The surface that the binder covered on phosphorylated carbohydrates phosphatase combined helices bearing hydrophobic and charged side chains with several largely polar loops. The binder was a helical miniprotein of 64 residues. No design was made or tested in the laboratory, and all structures and binding effects were predicted.

Target sequence: MKKSINKGSIKAAIFDMDGLLIDSEHIIMQACIKAAQQVGITYTQAEYVELIGRAGPDAARIMIEQLGGVSNFNLVMQGLDAQLAERNNVFPLKHGALPLLKHYQANGIICSVASSSPTHHITHRLSHVGVFDYFSHITSGQEVTNGKPNPDIYLLAVKKLGLNVEECIAFEDSETGARAAIAAGLKVVVVPDLKQPSDYVRDNCHQIVASLHDWLI

Starting binder, the initial working design: MFELLRRIAGAFSGSEFGRELYRFLDEVEEALRSGRASERARRIRDLDDVYRLWIDEYEERRRR

Here is the predicted structure of the unmutated complex.
Amino acid sequence: MKKSINKGSIKAAIFDMDGLLIDSEHIIMQACIKAAQQVGITYTQAEYVELIGRAGPDAARIMIEQLGGVSNFNLVMQGLDAQLAERNNVFPLKHGALPLLKHYQANGIICSVASSSPTHHITHRLSHVGVFDYFSHITSGQEVTNGKPNPDIYLLAVKKLGLNVEECIAFEDSETGARAAIAAGLKVVVVPDLKQPSDYVRDNCHQIVASLHDWLI
Amino acid sequence: MFELLRRIAGAFSGSEFGRELYRFLDEVEEALRSGRASERARRIRDLDDVYRLWIDEYEERRRR
């Protein structure tokens, strides 16, 4: 059952990209598992999920340990790179993304993106799946000093919209992204991807749904 | 020199891993160009060297 949003309050939606609009996280995880297998290493989803939400160097250190050393890590990353090159570094839409964007466009709800990715990756990936033109504004992690879970990217996204935070709703798949939106004072709908949200996110988000499709209907 | 690493960072660009790796690569390249790079940064030859430097510098900062 979908929680009611005050119709007079919501004028814009701010979307994360990876793991929310596009199915990048599952595909990258499977590419890592396949790349490890090709060099004789069994790598599991549980091991990959252990990396989610960590600072970059910590994630690297842990994955290096999981794979048995930095040389093995390097081989796996090369295999990942080759697999992503085969797909031109683009990914398919997640379930419900396009219908929701169409619905918001039809109802005058302004859509924008807030992603940790560089601007050119955001543009490239969203253009590939034909949804880039639904977004009036793009906010990239390159534009802020402090990344998620700090609120900076969402505060900037709201500023670009020229609205109050109460007039905006955010969509996120990740713990750090949800925490960033909450810290910015936004209502956030959480659509868990590879990792379930913490009790903090559960208690402070607007709603948790299984997919953007489930939110829409 | 760092093209592969930037593509890897781009693969993970929806996470702080990718964002932080991009930033680290920018810092190293700037230090090399400006002549202010550490000896370890000047000796980087492959991916292994970059990741080890990144992790070691992160851990050093945490100890201070």

The first variant combined A11I and S13G. In helix 1, A11 only grazed target I28, L84, N89 and R125, while loop residue S13 hydrogen-bonded to target S117 and R125. This variant was predicted to outbind the starting design, and both replacements were kept. I11 packed against target I28, L80 and L84, and G13 retained the backbone bonds to S117 while losing serine's side-chain bonds. Filling a hydrophobic patch plausibly outweighed that loss, though neither replacement was tried alone.

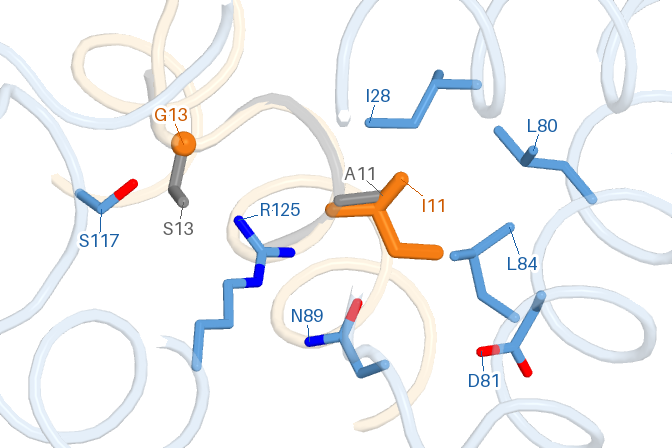
S13G and A11I near target I28, L80, L84, S117 and R125, with old side chains gray, new ones orange and target residues blue. Only one of the repeated predictions is pictured each time, with dashes for its possible hydrogen bonds; a bond that most other predictions lack is treated as absent in the text.

R23I in helix 2 came with I55Q in helix 4. R23 had bonded to the backbone of target T145, and I55 had rested on target A60 and R61. Given these replacements, the binder was expected to bind about as well as before, and neither was adopted. I23 made no lasting contact, Q55 shifted to target P57, and binder Y51 reached target I64. Gains and losses may have balanced.

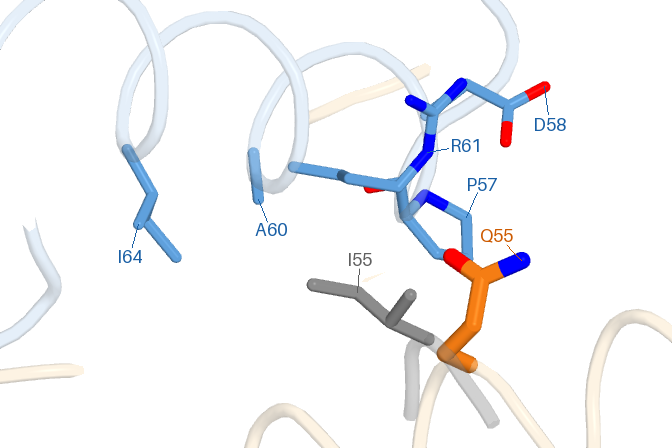
I55Q beside target P57, A60, R61 and I64.

G10D in helix 1 was paired with G13S. Through their backbones, G10 had bonded to target H121 and R125, and G13 to target S117. The variant showed roughly equal predicted affinity to the working design, which stayed unchanged. D10 lay against target H121, and serine's side-chain bonds returned. This hinted that I11 had supplied the earlier gain, although D10 could have masked an effect of serine.

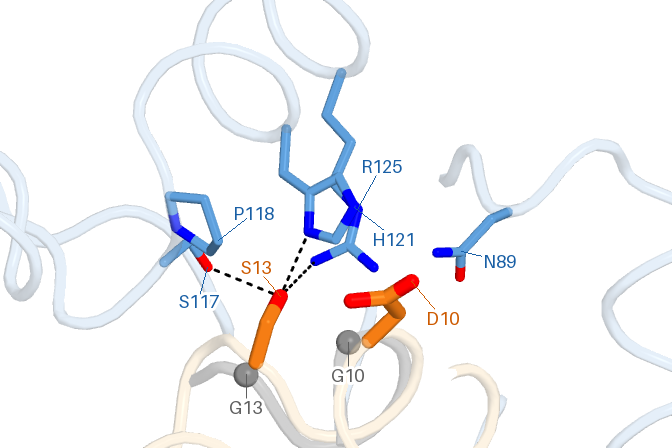
G13S and G10D near target S117, H121 and R125.

Y51F and Y58L changed two tyrosines in helix 4. Y51 had leaned on target F73, and Y58 on target A55, P57 and D58. Predicted binding dropped sharply, and the pair was discarded. F51 still met F73, while L58 kept P57 and D58 but lost A55. Leucine may have covered this surface less well than a flat ring, but the small contact change did not fully explain the drop, and Y51's missing hydroxyl could also have mattered.

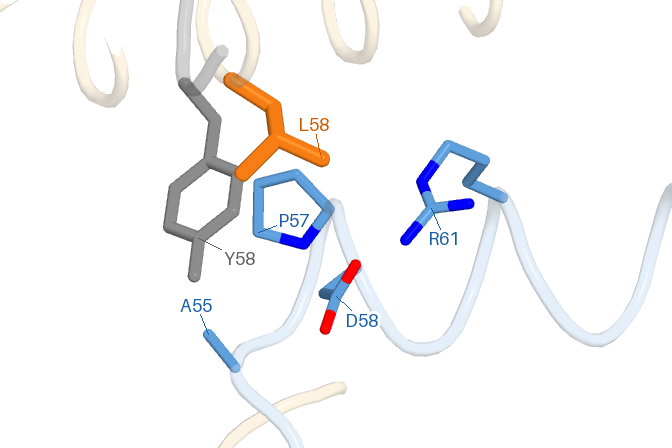
Y58L beside target A55, P57, D58 and R61.

W54F, made alone, replaced a helix 4 tryptophan that lay across target G56, P57 and A60. The computed verdict was a severely impaired binder, so W54 stayed. The variant could not be placed reliably on the target. Glycine and alanine leave room for a broad ring to approach the backbone, and phenylalanine was probably too small to fill it.

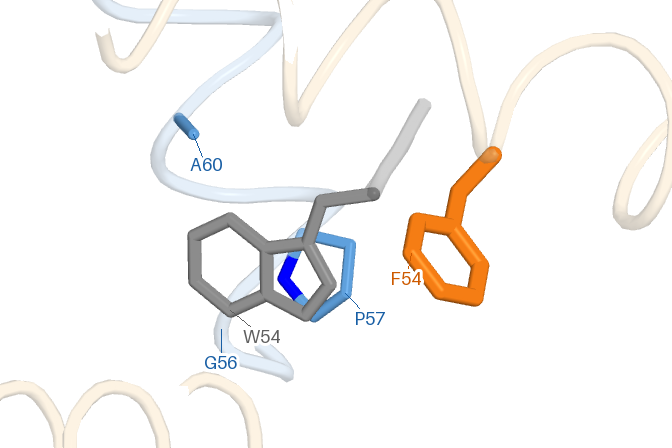
W54F near target G56, P57 and A60, with the variant laid onto the earlier design's pose.

W54Y changed the same tryptophan, together with R62N farther along helix 4, where arginine had just brushed target D58. The modelled effect was to weaken binding greatly, and neither was kept. Y54 touched target G56 and P57 but missed A60, and N62 had no stable partner. Although R62N could have contributed, the result agreed with W54F in suggesting that a single ring was insufficient here.

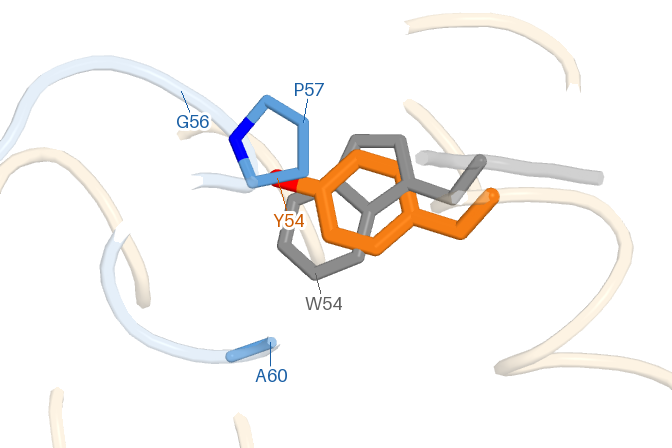
W54Y beside target G56, P57 and A60.

L47E put a charge in helix 4 where leucine had packed against target N74. This variant was predicted to outbind the working design and took its place. E47 scarcely reached N74, but binder D48 gained a hydrogen bond to target S71, and binder F12 and F17 gained packing against target M77 and F73, respectively. Glutamate may have suited this polar edge better and let the rest of the binder settle.

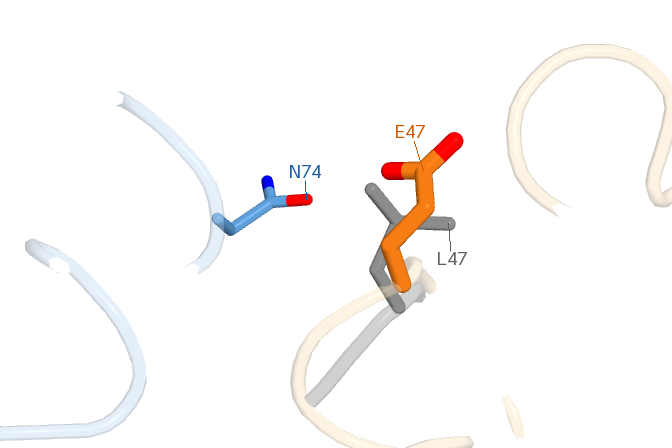
L47E next to target N74.

R7H and I8E altered neighbours in helix 1. R7 had formed a salt bridge with target D81, and I8 had contacted target M77 and D81. With these replacements the binder was expected to bind far worse, and they were dropped. H7 offered D81 a hydrogen bond in place of the salt bridge, while E8 only skimmed M77, Q78 and D81. Lost hydrophobic packing and a less favorable charge balance near D81 were both likely costs.

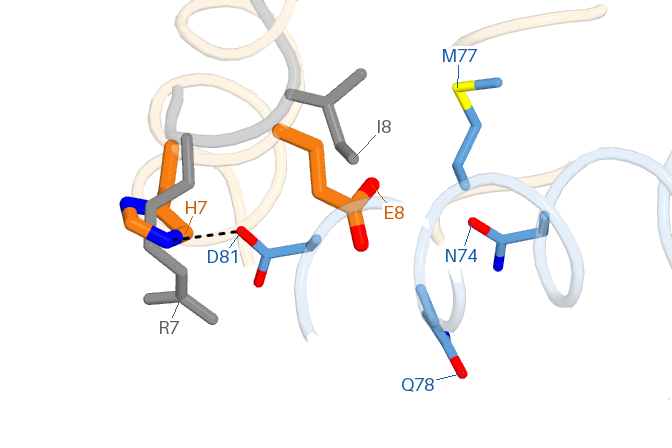
I8E and R7H near target M77, Q78 and D81.

F12T in helix 1 came with R52H in helix 4. F12 had nestled among target I28, Y48, M77 and L80, whereas R52 had hardly touched target V70. The variant showed a large loss in predicted affinity relative to the working design and was set aside. No dependable binding arrangement emerged. Removing a large ring from a hydrophobic pocket seemed the likelier cause, though the two effects were not separated.

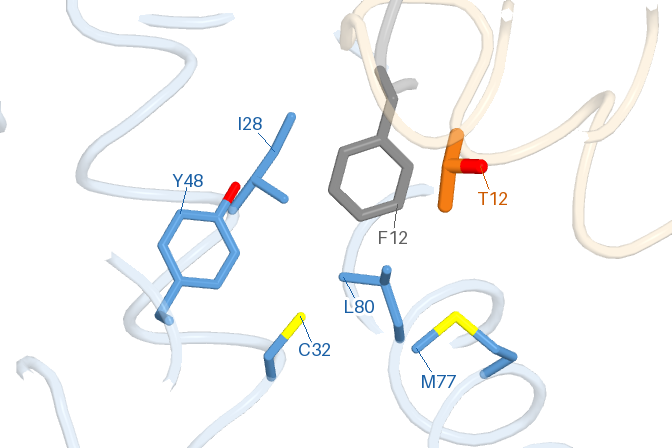
F12T among target I28, C32, Y48, M77 and L80.

W54F returned alongside Y58E. W54 had covered target G56, P57 and A60, and Y58 had covered target A55, P57 and D58, also hydrogen-bonding to D58. Computed binding fell steeply, and both original residues stayed. The binder's position on the target was left uncertain. Glutamate might have been repelled by D58, but W54F alone had already caused a large predicted loss, so the cost of Y58E remained unknown.

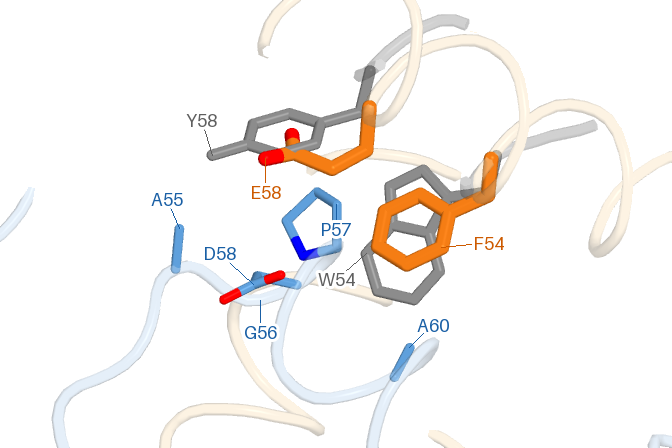
W54F and Y58E near target A55, G56, P57, D58 and A60.

D48E and R52L lay a turn apart in helix 4. D48 had touched target V70 and bonded to target S71 and N74, while R52 had only glancing contact with V70. The predicted verdict was an improved binder, which became the working design. E48 packed along all three target residues and kept the S71 bond, and L52 settled against V70. Longer reach and a hydrophobic partner for the valine could each have helped.

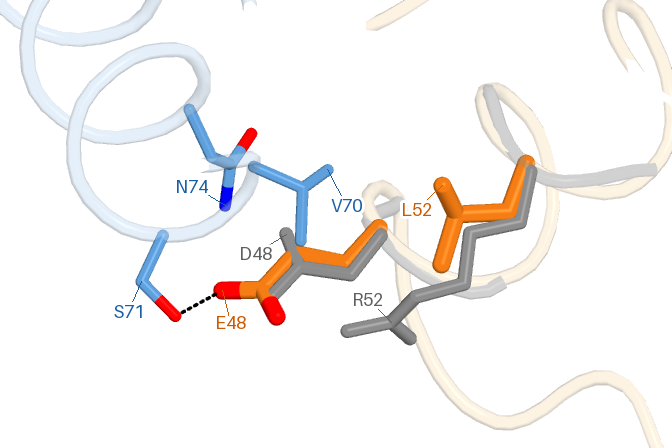
D48E and R52L beside target V70, S71 and N74.

E16L in helix 2 was combined with I55F in helix 4. E16 had bonded to target S116 and the K148 backbone while lying against G147 and K148, and I55 had contacted target P57, A60 and R61. Their modelled effect was to weaken binding, so neither was retained. L16 instead met target Y48, L51 and I52, and F55 traded P57 for I64. Binder G13 and G14 lost backbone bonds to target S117 and D18, respectively, suggesting that the new hydrophobic contacts came at the expense of polar anchoring.

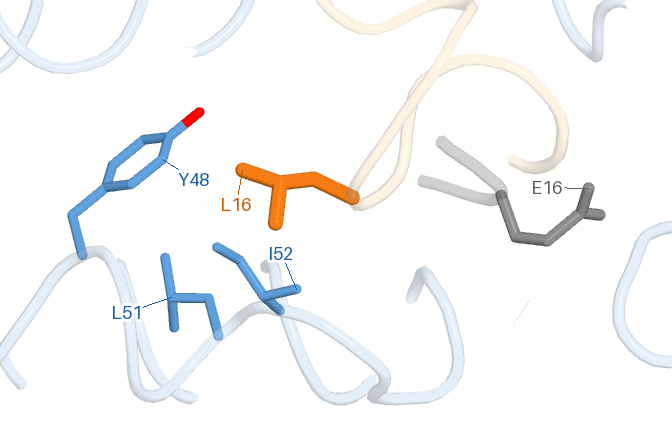
E16L near target Y48, L51 and I52, with the old binder laid onto the new pose.

R19H and E20D shortened two side chains in helix 2. R19 had bonded to the backbones of target G141, V144 and T145, and E20 to that of target G56. The variant was predicted to roughly match the working design and was not adopted. H19 kept the G141 bond and lay against target S116, while D20 preserved the G56 bond. Binder E16 exchanged target G147 and K148 for T176, so these polar contacts seemed able to rearrange at little cost.

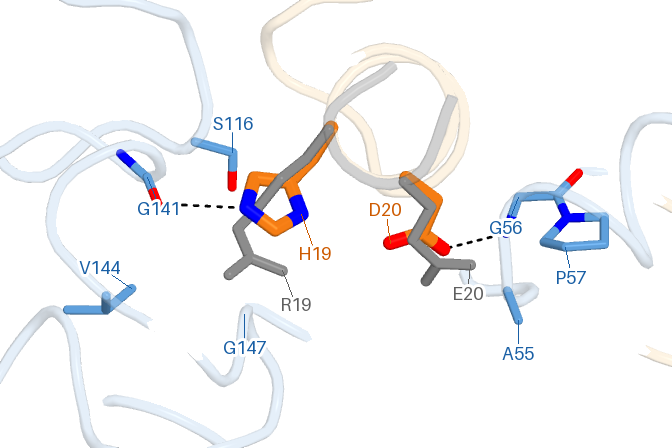
R19H and E20D near target G56, S116, G141 and V144.

E47V and E48T replaced adjacent glutamates in helix 4. E47 had lightly touched target N74, and E48 had lain along target V70, S71 and N74, bonding to S71. Given this pair, the binder was expected to bind much worse, and both glutamates stayed. The modelled complex was too uncertain to assign contacts. Shorter reach, lost charge and the low helix preference of beta-branched residues were all possible causes.

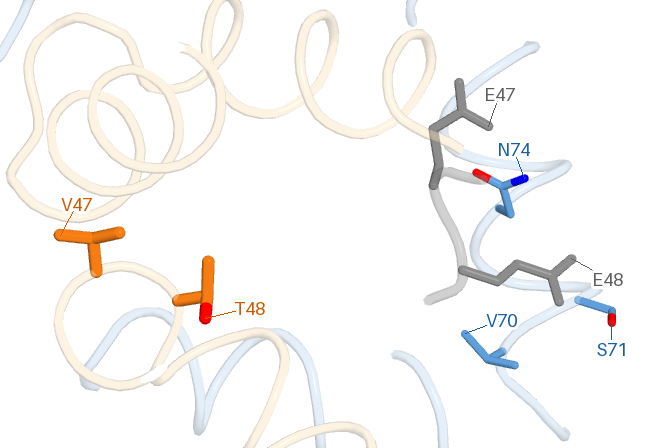
E48T and E47V near target V70, S71 and N74, with the variant laid onto the earlier design's pose.

R23N changed only the helix 2 arginine, which in the working design bonded to the backbone of target V144. Predicted binding dropped, and R23 stayed. N23 found no consistent partner, perhaps because it was too short. However, R23I had also lost contact with this loop without a net penalty, alongside I55Q in an earlier design, so the missing bond was at most a partial explanation.

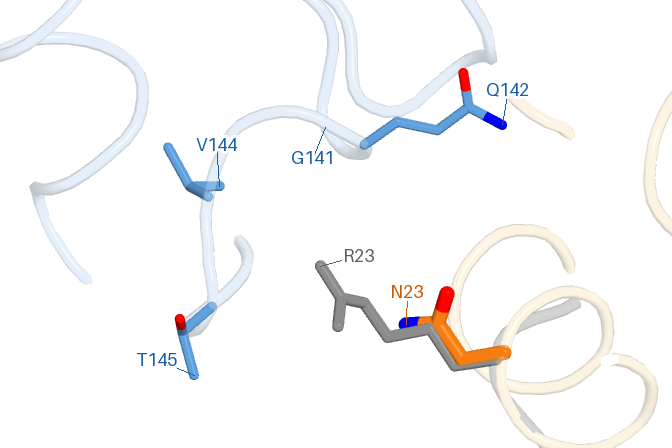
R23N near target G141, Q142, V144 and T145.

The best design overall carried A11I, S13G, L47E, D48E and R52L. It was predicted to bind far better than the starting binder, with a confidently modelled interface.

Final binder: MFELLRRIAGIFGGSEFGRELYRFLDEVEEALRSGRASERARRIRDEEDVYLLWIDEYEERRRR

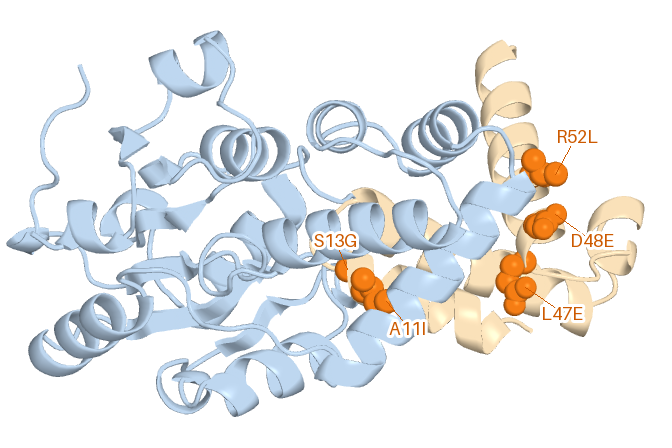
The whole final complex, with the target pale blue, the binder pale orange and side chains that differ from the start as orange spheres.

The predictions favored two hydrophobic anchors: binder I11 and F12 in the patch around target I28 and L80, and binder W54 and Y58 over the target stretch from A55 to A60. Tryptophan at 54 had the clearest support, since most other positions changed only in pairs. Around these anchors, they favored binder R7 opposite target D81, I8 on target M77, L52 on target V70, and glutamates at 47 and 48 near target S71 and N74. The target's polar loops were matched by backbone bonds from binder G13 and G14 and by the long polar side chains of E16 and R23, while binder positions 13, 19 and 20 tolerated some change. The predictions argued against smaller residues at the aromatic anchors, asparagine at 23, and the combinations that put an acid at 8, beta-branched residues at 47 and 48, or leucine at 16 with phenylalanine at 55.